# Nanobody swaps against a halobacterial cupin

The target is a cupin from Halobacteria.

Target sequence: MGYDTVAKTDPESVIDEEWGGMWFLKDELGTEELGISVLELEPDGKGLEHDETDSGQEEVYYVVAGTVDIELDDADETVTLGTDDAIRLDAGETRQIHNRSDERAKLVLVGAPL

Starting nanobody, numbered sequentially: QWQLVESGGGLVQAGGSLRLSCTASGFKIRLFPSAWYRQTAGNEREWVAFINKDGNTDYAKSVKGRFTISRDNAKNTVYLQMNSLKPEDTAVYYCATITDDPPSGGRYIYWGQGTPVTVSS

Backbone model:
């Protein structure tokens, strides 16, 4: 039998509530090939700014609610995503998510391979 | 906001000891594996030590038996105890956290400037 379930709040949020929440679902689901996470950002909240690393992981961010800006440092670009928009990011792309709107934003983040 | 601050570096004589600290604010360091790296001028960063979420540790061969990584979850802090220091340990020391969960994809969470360590002979 091959299924497992998780509620977003089963794992502990890794960031302080003041900024929103971030929940890693991979361990509770026991996934072996991909990771999936939920990110919620309060207004003016930011995701982590990443230094360049060689992870090998392709990622997709899908906006469930709200509007976010994705800053792409290497390309010196900002991409704005609204509800139901998505972006695919190469493993080597330095990025940071910003919520510059006045509403809480929610995203699902997926990455593979692990 | 999201910060990790390294501290505890300084000047020490060969054979001496230092304890470096890496304190997090804005997130819970205990929920991530953590590592220490070091860098000398003109060279790439060198991995030094690693601690996973369960507290299991690993070390670079050059420091094994001399350095100890540990974590105090109540203080949101990771430590590097450096004993029997040698001049070749001279470097700027950086703390990082690591995850393969999106959005980080096996990436480090950074703290800015690092803490310099100088070991005189």
């Amino acid at each position: 039998m091959g299924y497992d379930t998780v509620a977003k709040t089963d794992p502990e949020s890794v960031i302080d509530e003041e900024w929103g929440g971030m929940w890693f679902l991979k361990d509770e689901l026991g996934t072996e090939e991909l990771g999936i996470s939920v990110l919620e950002l309060e207004p003016d909240g930011k995701g982590l700014e990443h230094d360049e690393t060689d992870s090998g992981q392709e990622e997709v961010y899908y906006v469930v609610a709200g509007t976010v800006d994705i800053e792409l440092d290497d390309a010196d670009e900002t991409v704005t995503l609204g509800t139901d928009d998505a972006i695919r990011l190469d493993a080597g792309e330095t990025r940071q998510i910003h919520n510059r709107s006045d509403e809480r934003a929610k995203l699902v983040l997926v990455g593979a391979p692990l | 906001q999201w910060q990790l601050v390294e501290s505890g570096g300084g000047l020490v004589q060969a054979g001496g000891s230092l304890r470096l600290s890496c304190t997090a604010s804005g997130f819970k360091i205990r929920l991530f594996p953590s590592a220490w790296y070091r860098q000398t001028a003109g060279n790439e960063r060198e991995w030094v030590a690693f601690i996973n979420k369960d507290g299991n540790t690993d070390y670079a061969k050059s420091v094994k038996g001399r350095f100890t990584i540990s974590r105090d979850n109540a203080k949101n802090t990771v430590y590097l105890q450096m004993n029997s220091l040698k001049p070749e340990d001279t470097a700027v020391y950086y703390c990082a956290t690591i995850t393969d969960d999106p959005p980080s994809g096996g990436r480090y969470i950074y703290w800015g400037q690092g803490t310099p360590v100088t070991v005189s002979s």

Every structure and binding effect described here is predicted by computation, not measured.

1. What happens when the nanobody takes L31→G in CDR1 and S104→R in CDR3? Predicted affinity falls sharply, so the starting design remains the template. L31 rests against target E12 and V14, while S104 grazes target H50 and E59. Glycine removes a packing side chain and arginine adds bulk, but the variant cannot be placed reliably, leaving the cause uncertain.

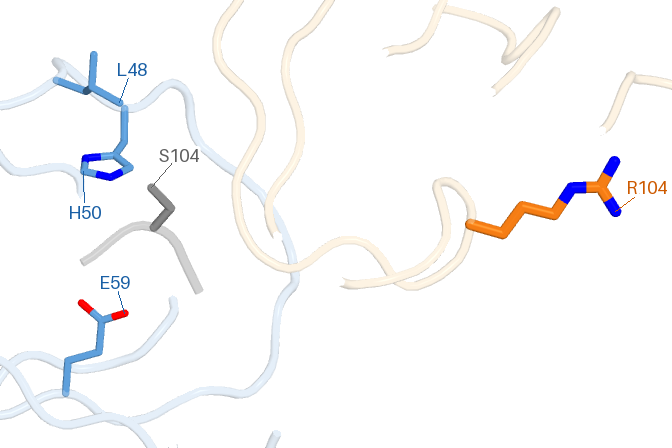
S104→R overlaid on the earlier pose, with the old side chain gray, the new one orange and target L48, H50 and E59 blue. In every panel, a dashed line is a polar contact in that particular model; the text goes by what most predictions agree on, which may be fewer bonds.

2. How do G26→I in CDR1 and P103→A in CDR3 fare? They bring a predicted gain, and both enter the template. I26 keeps the backbone hydrogen bond to target D16 and adds packing against I15 and W19. In a shifted pose, A103 gives up proline's contacts with target M22, H50 and Y61 but pairs with the backbone of S37. Alanine's backbone NH, which proline lacks, may allow this.

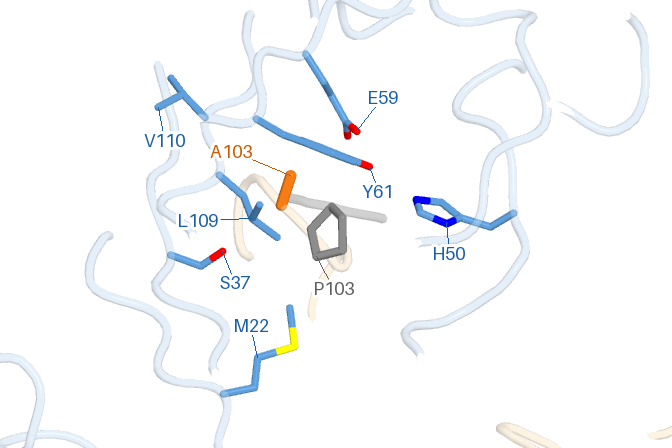
P103→A among target M22, S37, H50, Y61 and L109.

3. What follows from L31→A, A103→M and S104→Q? The variant is a poorer predicted binder. A31 reaches target V14 but no longer E12. The pose moves, M103 loses the bonding to target S37, and Q104 lacks the template serine's hydrogen bond to target Q57. The longer side chains may fit this part of CDR3 badly.

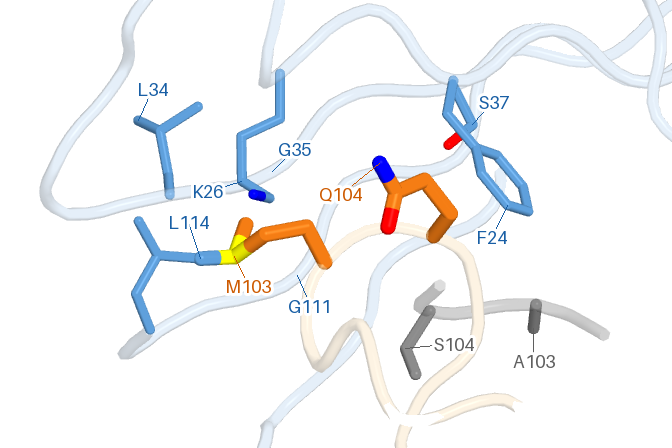
A103→M and S104→Q near target K26, G35 and S37, with the old binder overlaid on the new pose.

4. What do the CDR1 swaps K28→W and F32→M do? They cause a large predicted loss. In the template, K28 forms a salt bridge with target E12 and hydrogen-bonds to the backbone of S13 and V14, while F32 leans on target V14. Tryptophan cannot replace that positive charge, a plausible cause, though no dependable pose emerges to check it.

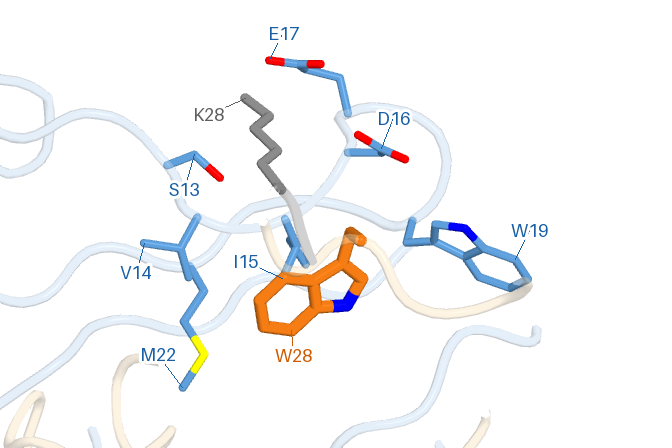
K28→W overlaid on the earlier pose, beside target S13, V14 and I15.

5. Where do L31→M, D101→P and S104→G lead? Predicted affinity is about level, and the template stays. M31 keeps leucine's partners, and G104 bonds to target Q57 through its backbone. P101 removes a negative charge near target E52 and E59, but A103 trades its bonding to target S37 for I36, so benefits and costs may cancel.

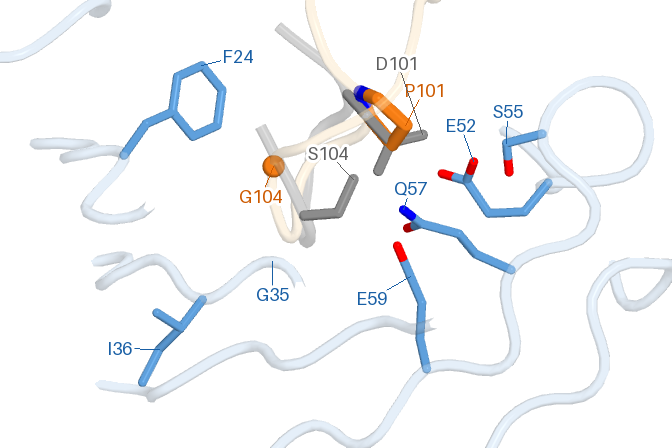
S104→G and D101→P with target E52, Q57 and E59.

6. How does CDR1 respond to R30→K, L31→F and F32→S? The predicted effect is negative. K30 preserves the salt bridge to target E12, and F31 retains leucine's contacts. Small, polar S32 no longer covers target V14, and A103 loses its backbone pairing with target S37; either could contribute.

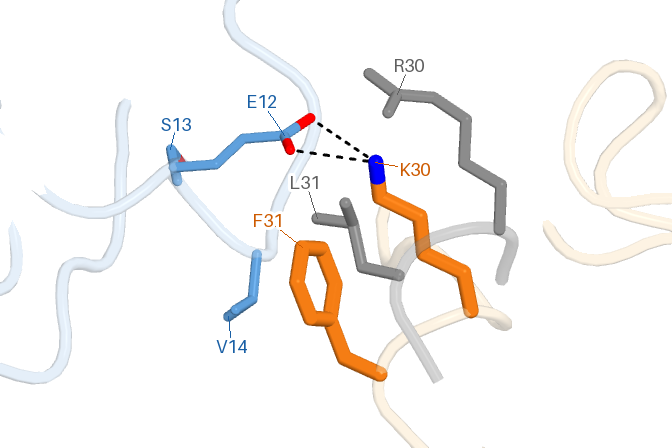
L31→F and R30→K beside target E12, S13 and V14.

7. What comes of T99→V, D101→P and P102→G in CDR3? Predicted affinity rises, and this becomes the template. P101 replaces an acid near target E52 and E59 with a ring lying against L48 and H50. G102 keeps the bond to target S37, V99 only brushes target L48, and A103 now pairs with target I36 as well as S37. Since D101→P also appears in the neutral round 5, its value may depend on its neighbours.

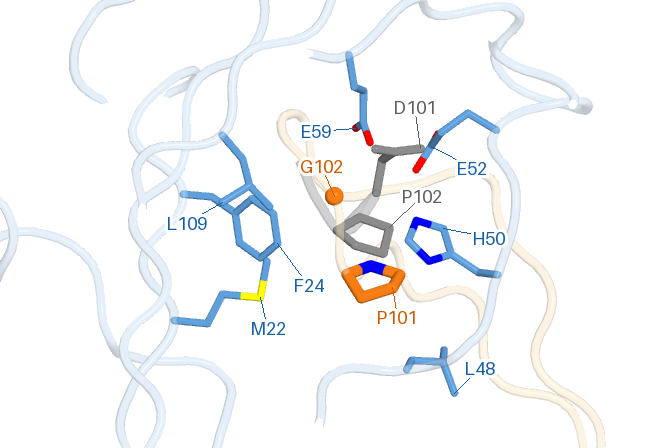
P102→G and D101→P near target L48, H50, E52 and E59.

8. What is the effect of I26→H, L31→M and S104→G? The set is predicted to boost binding and joins the template. H26 lets go of target I15, stays against W19 and adds hydrogen bonding from its backbone to D16. M31 and G104 keep their predecessors' partners. Those swaps also feature in round 5, which hints that histidine matters here, although the backgrounds differ.

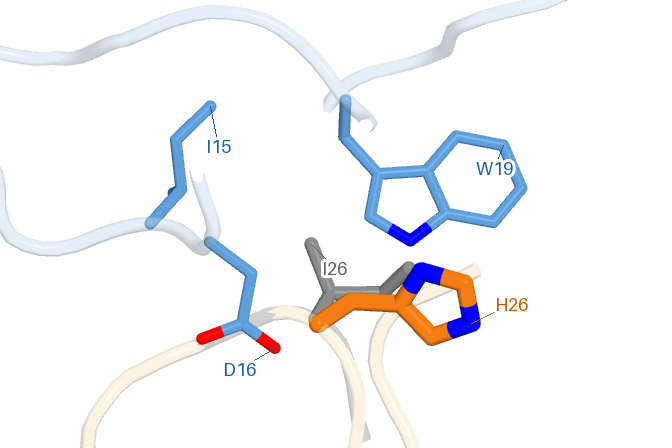
I26→H with target I15, D16 and W19.

9. How do D100→M and A103→Y turn out? This is a much poorer predicted binder. M100 still touches target F24 and removes a charge near E52. Y103 reaches target M22, H50 and Y61 but forfeits the backbone bonds to I36, S37 and E59, for which aromatic packing apparently cannot compensate.

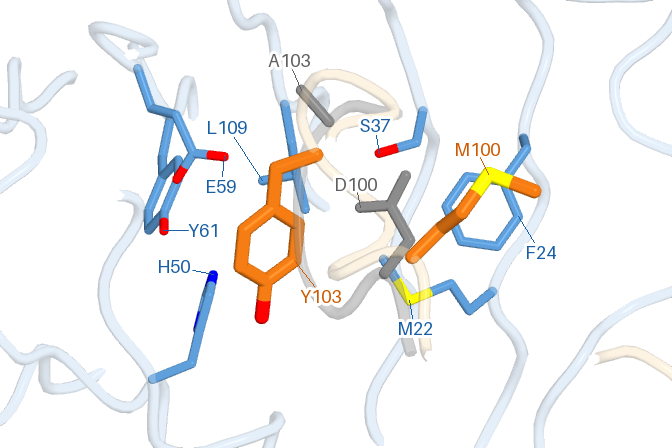
A103→Y and D100→M among target M22, F24, H50 and Y61.

10. What about H26→G, D100→L and P101→Y? Together they are predicted to diminish binding. L100 stays on target F24, and Y101 spreads over target M22, G47, L48 and H50. However, bonds vanish from position 26 to target D16, from A103 to target S37 and from G104 to target Q57, probably outweighing the added packing.

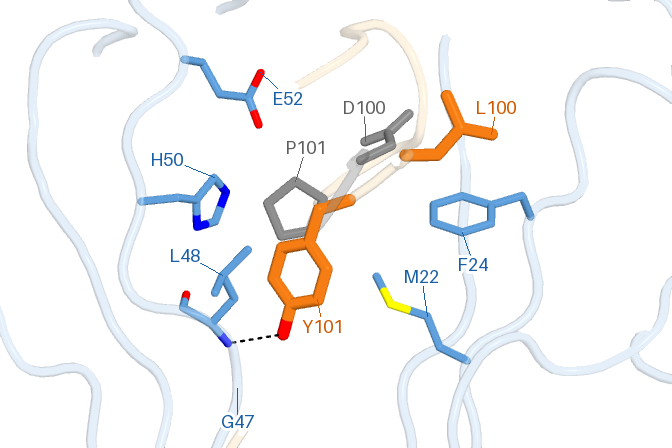
P101→Y and D100→L beside target M22, F24, L48 and H50.

11. What results from G102→K, R107→T and Y108→F in CDR3? Predicted affinity falls steeply. The binder shifts, and the backbone at 102 bonds to target K26 instead of S37. T107 gains a bond to target E52, and F108 retains target L48 and H50, so suspicion rests mainly on the long, charged lysine.

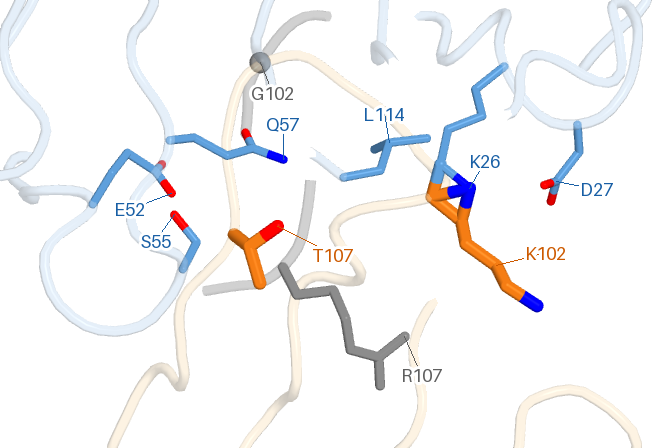
G102→K and R107→T near target K26, E52 and S55, with the old binder overlaid on the new pose.

12. How does the template take H26→G, M31→F and P101→D? The predicted effect is strongly negative. In an altered pose, G26 holds target D16 but not W19, while F31 keeps methionine's partners. D101 leaves target L48 and H50 for F24, perhaps because aspartate suits the neighbourhood of target E52 and E59 poorly.

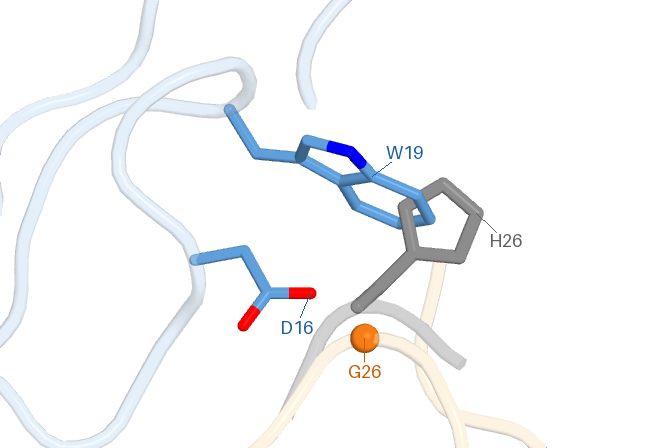
H26→G beside target D16 and W19.

13. What do A103→S and Y108→F bring? The predicted loss is large. F108 packs where tyrosine does, but S103 pairs with the backbone of target G111 instead of I36 and S37, and D100 leaves target F24. Even an added hydroxyl may be enough to reseat the loop.

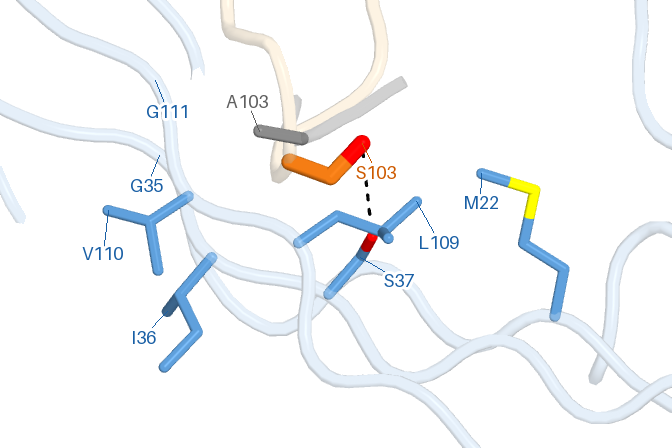
A103→S among target I36, S37, L109 and G111.

14. Where do P101→A, G102→K and R107→L take the design? It becomes a far poorer predicted binder. A101 loses target L48 and H50, K102 abandons target S37 for F24 and K26, and position 107 stays peripheral. As in round 11, lysine seems unable to occupy glycine's place.

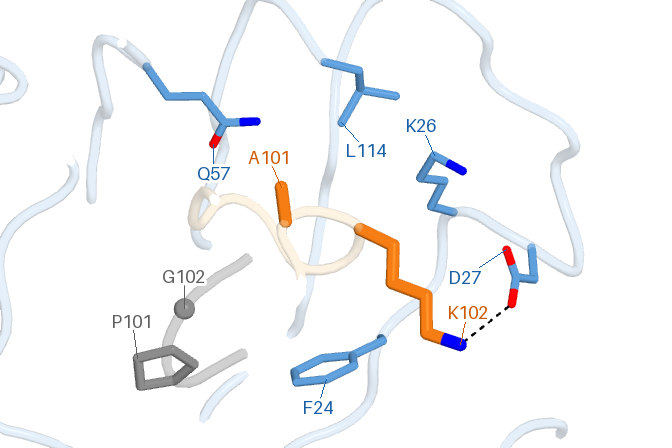
G102→K and P101→A near target F24 and K26, with the old binder overlaid on the new pose.

15. What happens with P101→L, G102→V and G104→Q? Predicted binding hardly changes, and the template is kept. L101 covers target M22, L48 and H50 and takes over the bond to S37. V102 pairs with target I36 and nestles against L109 and V110, much as A103 does in the template, while Q104 meets target F24. This looks like another way of filling the same site.

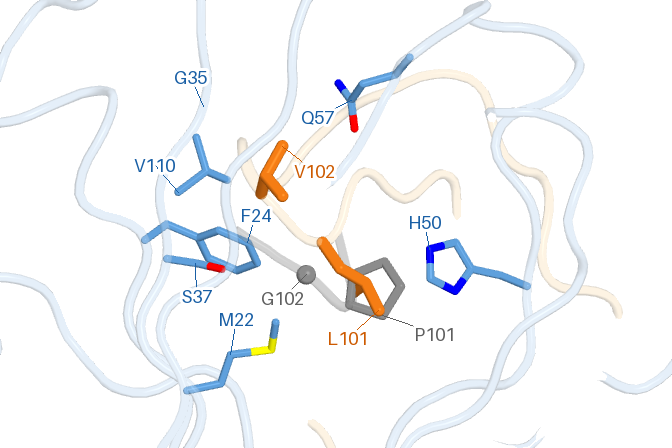
G102→V and P101→L near target M22, S37, H50 and V110, with the old binder overlaid on the new pose.

16. How do the CDR3 swaps G105→P and R107→Y perform? Predicted affinity falls. P105 settles against target K26 and L114, and Y107 merely skims target D54 and S55. A103 loses its pairing with target S37, possibly because proline restricts the nearby backbone.

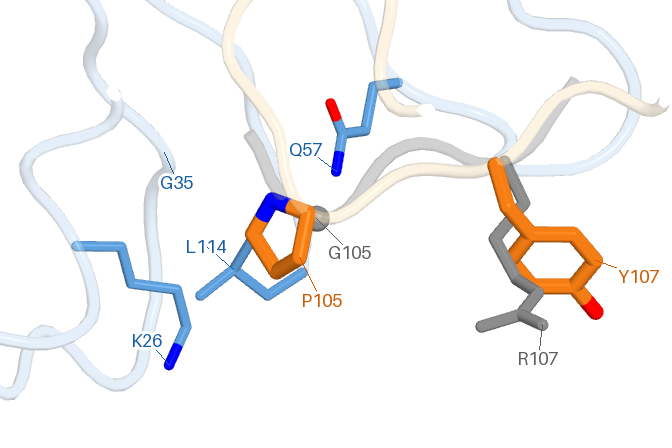
G105→P and R107→Y with target K26, Q57 and L114.

17. What follows V99→K, A103→S and Y110→W in CDR3? They are predicted to diminish binding greatly. W110 retains tyrosine's contact with target L48, but K99 finds no lasting partner. With the binder repositioned, S103 lies against target F24 without alanine's backbone bonds, a likely part of the cost.

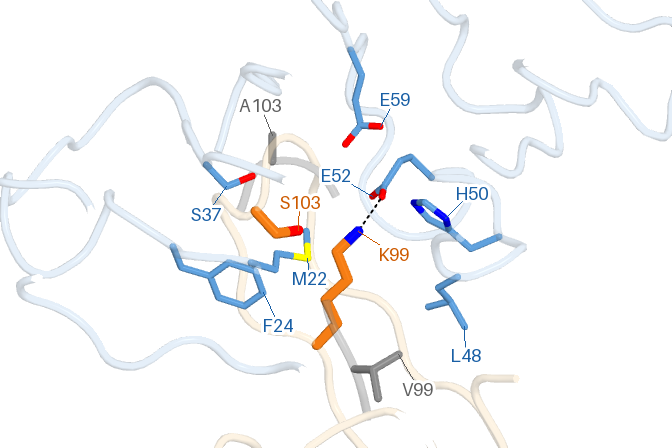
A103→S and V99→K near target F24, S37 and L48.

18. What do F32→Y, A103→S and Y108→R produce? The result is a predicted loss. Y32 stays on target V14, and R108 exchanges packing on target L48 for a salt bridge to D51. S103 loses target S37 but adds hydrogen bonds to Q57, E59 and G111. These mixed changes do not clearly explain the outcome.

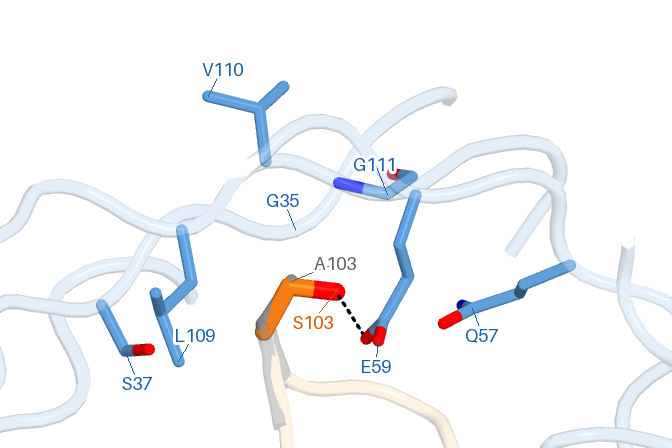
A103→S among target S37, Q57, E59 and G111.

The best design is the template from round 8, a far better predicted binder than the start, with a confidently modelled interface. It carries G26→H, L31→M, T99→V, D101→P, P102→G, P103→A and S104→G.

Its sequence: QWQLVESGGGLVQAGGSLRLSCTASHFKIRMFPSAWYRQTAGNEREWVAFINKDGNTDYAKSVKGRFTISRDNAKNTVYLQMNSLKPEDTAVYYCATIVDPGAGGGRYIYWGQGTPVTVSS

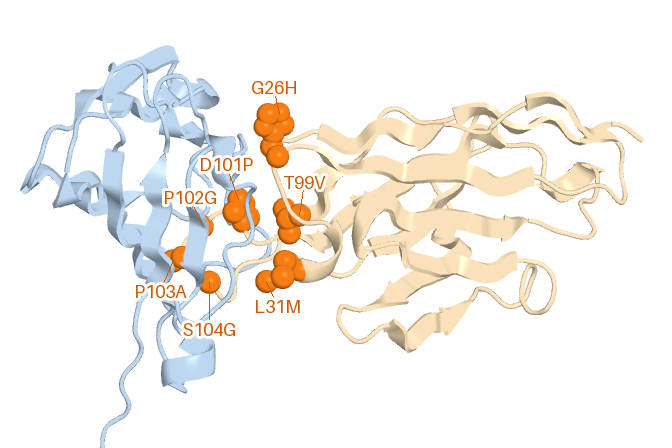
The whole final complex, with the target pale blue, the binder pale orange and side chains that differ from the start as orange spheres.

What does this target want from a binder? Every round combines swaps, so preferences at single positions are inferences. In CDR1, the predictions favor positive K28 and R30 beside target E12, with lysine at 30 also able to form the salt bridge. They favor hydrophobic side chains at 31 and 32 against target V14, and a residue such as histidine at 26 that covers target W19 while its backbone bonds to D16.

In CDR3, they favor a compact P101, G102, A103 and G104 stretch whose backbone bonds to target I36, S37, E59 and Q57; leucine and valine at 101 and 102, together with Q104, do about as well. Nonpolar and aromatic surfaces complete the interface: P101 and Y108 cover target L48 and H50, and Y110 and framework W2 also meet target L48.

The predictions argue against aspartate at 101, lysine at 102, serine or bulky residues at 103, and stripping CDR1 of its charge or packing. Added side-chain contacts seldom appear to repay the loss of backbone hydrogen bonds.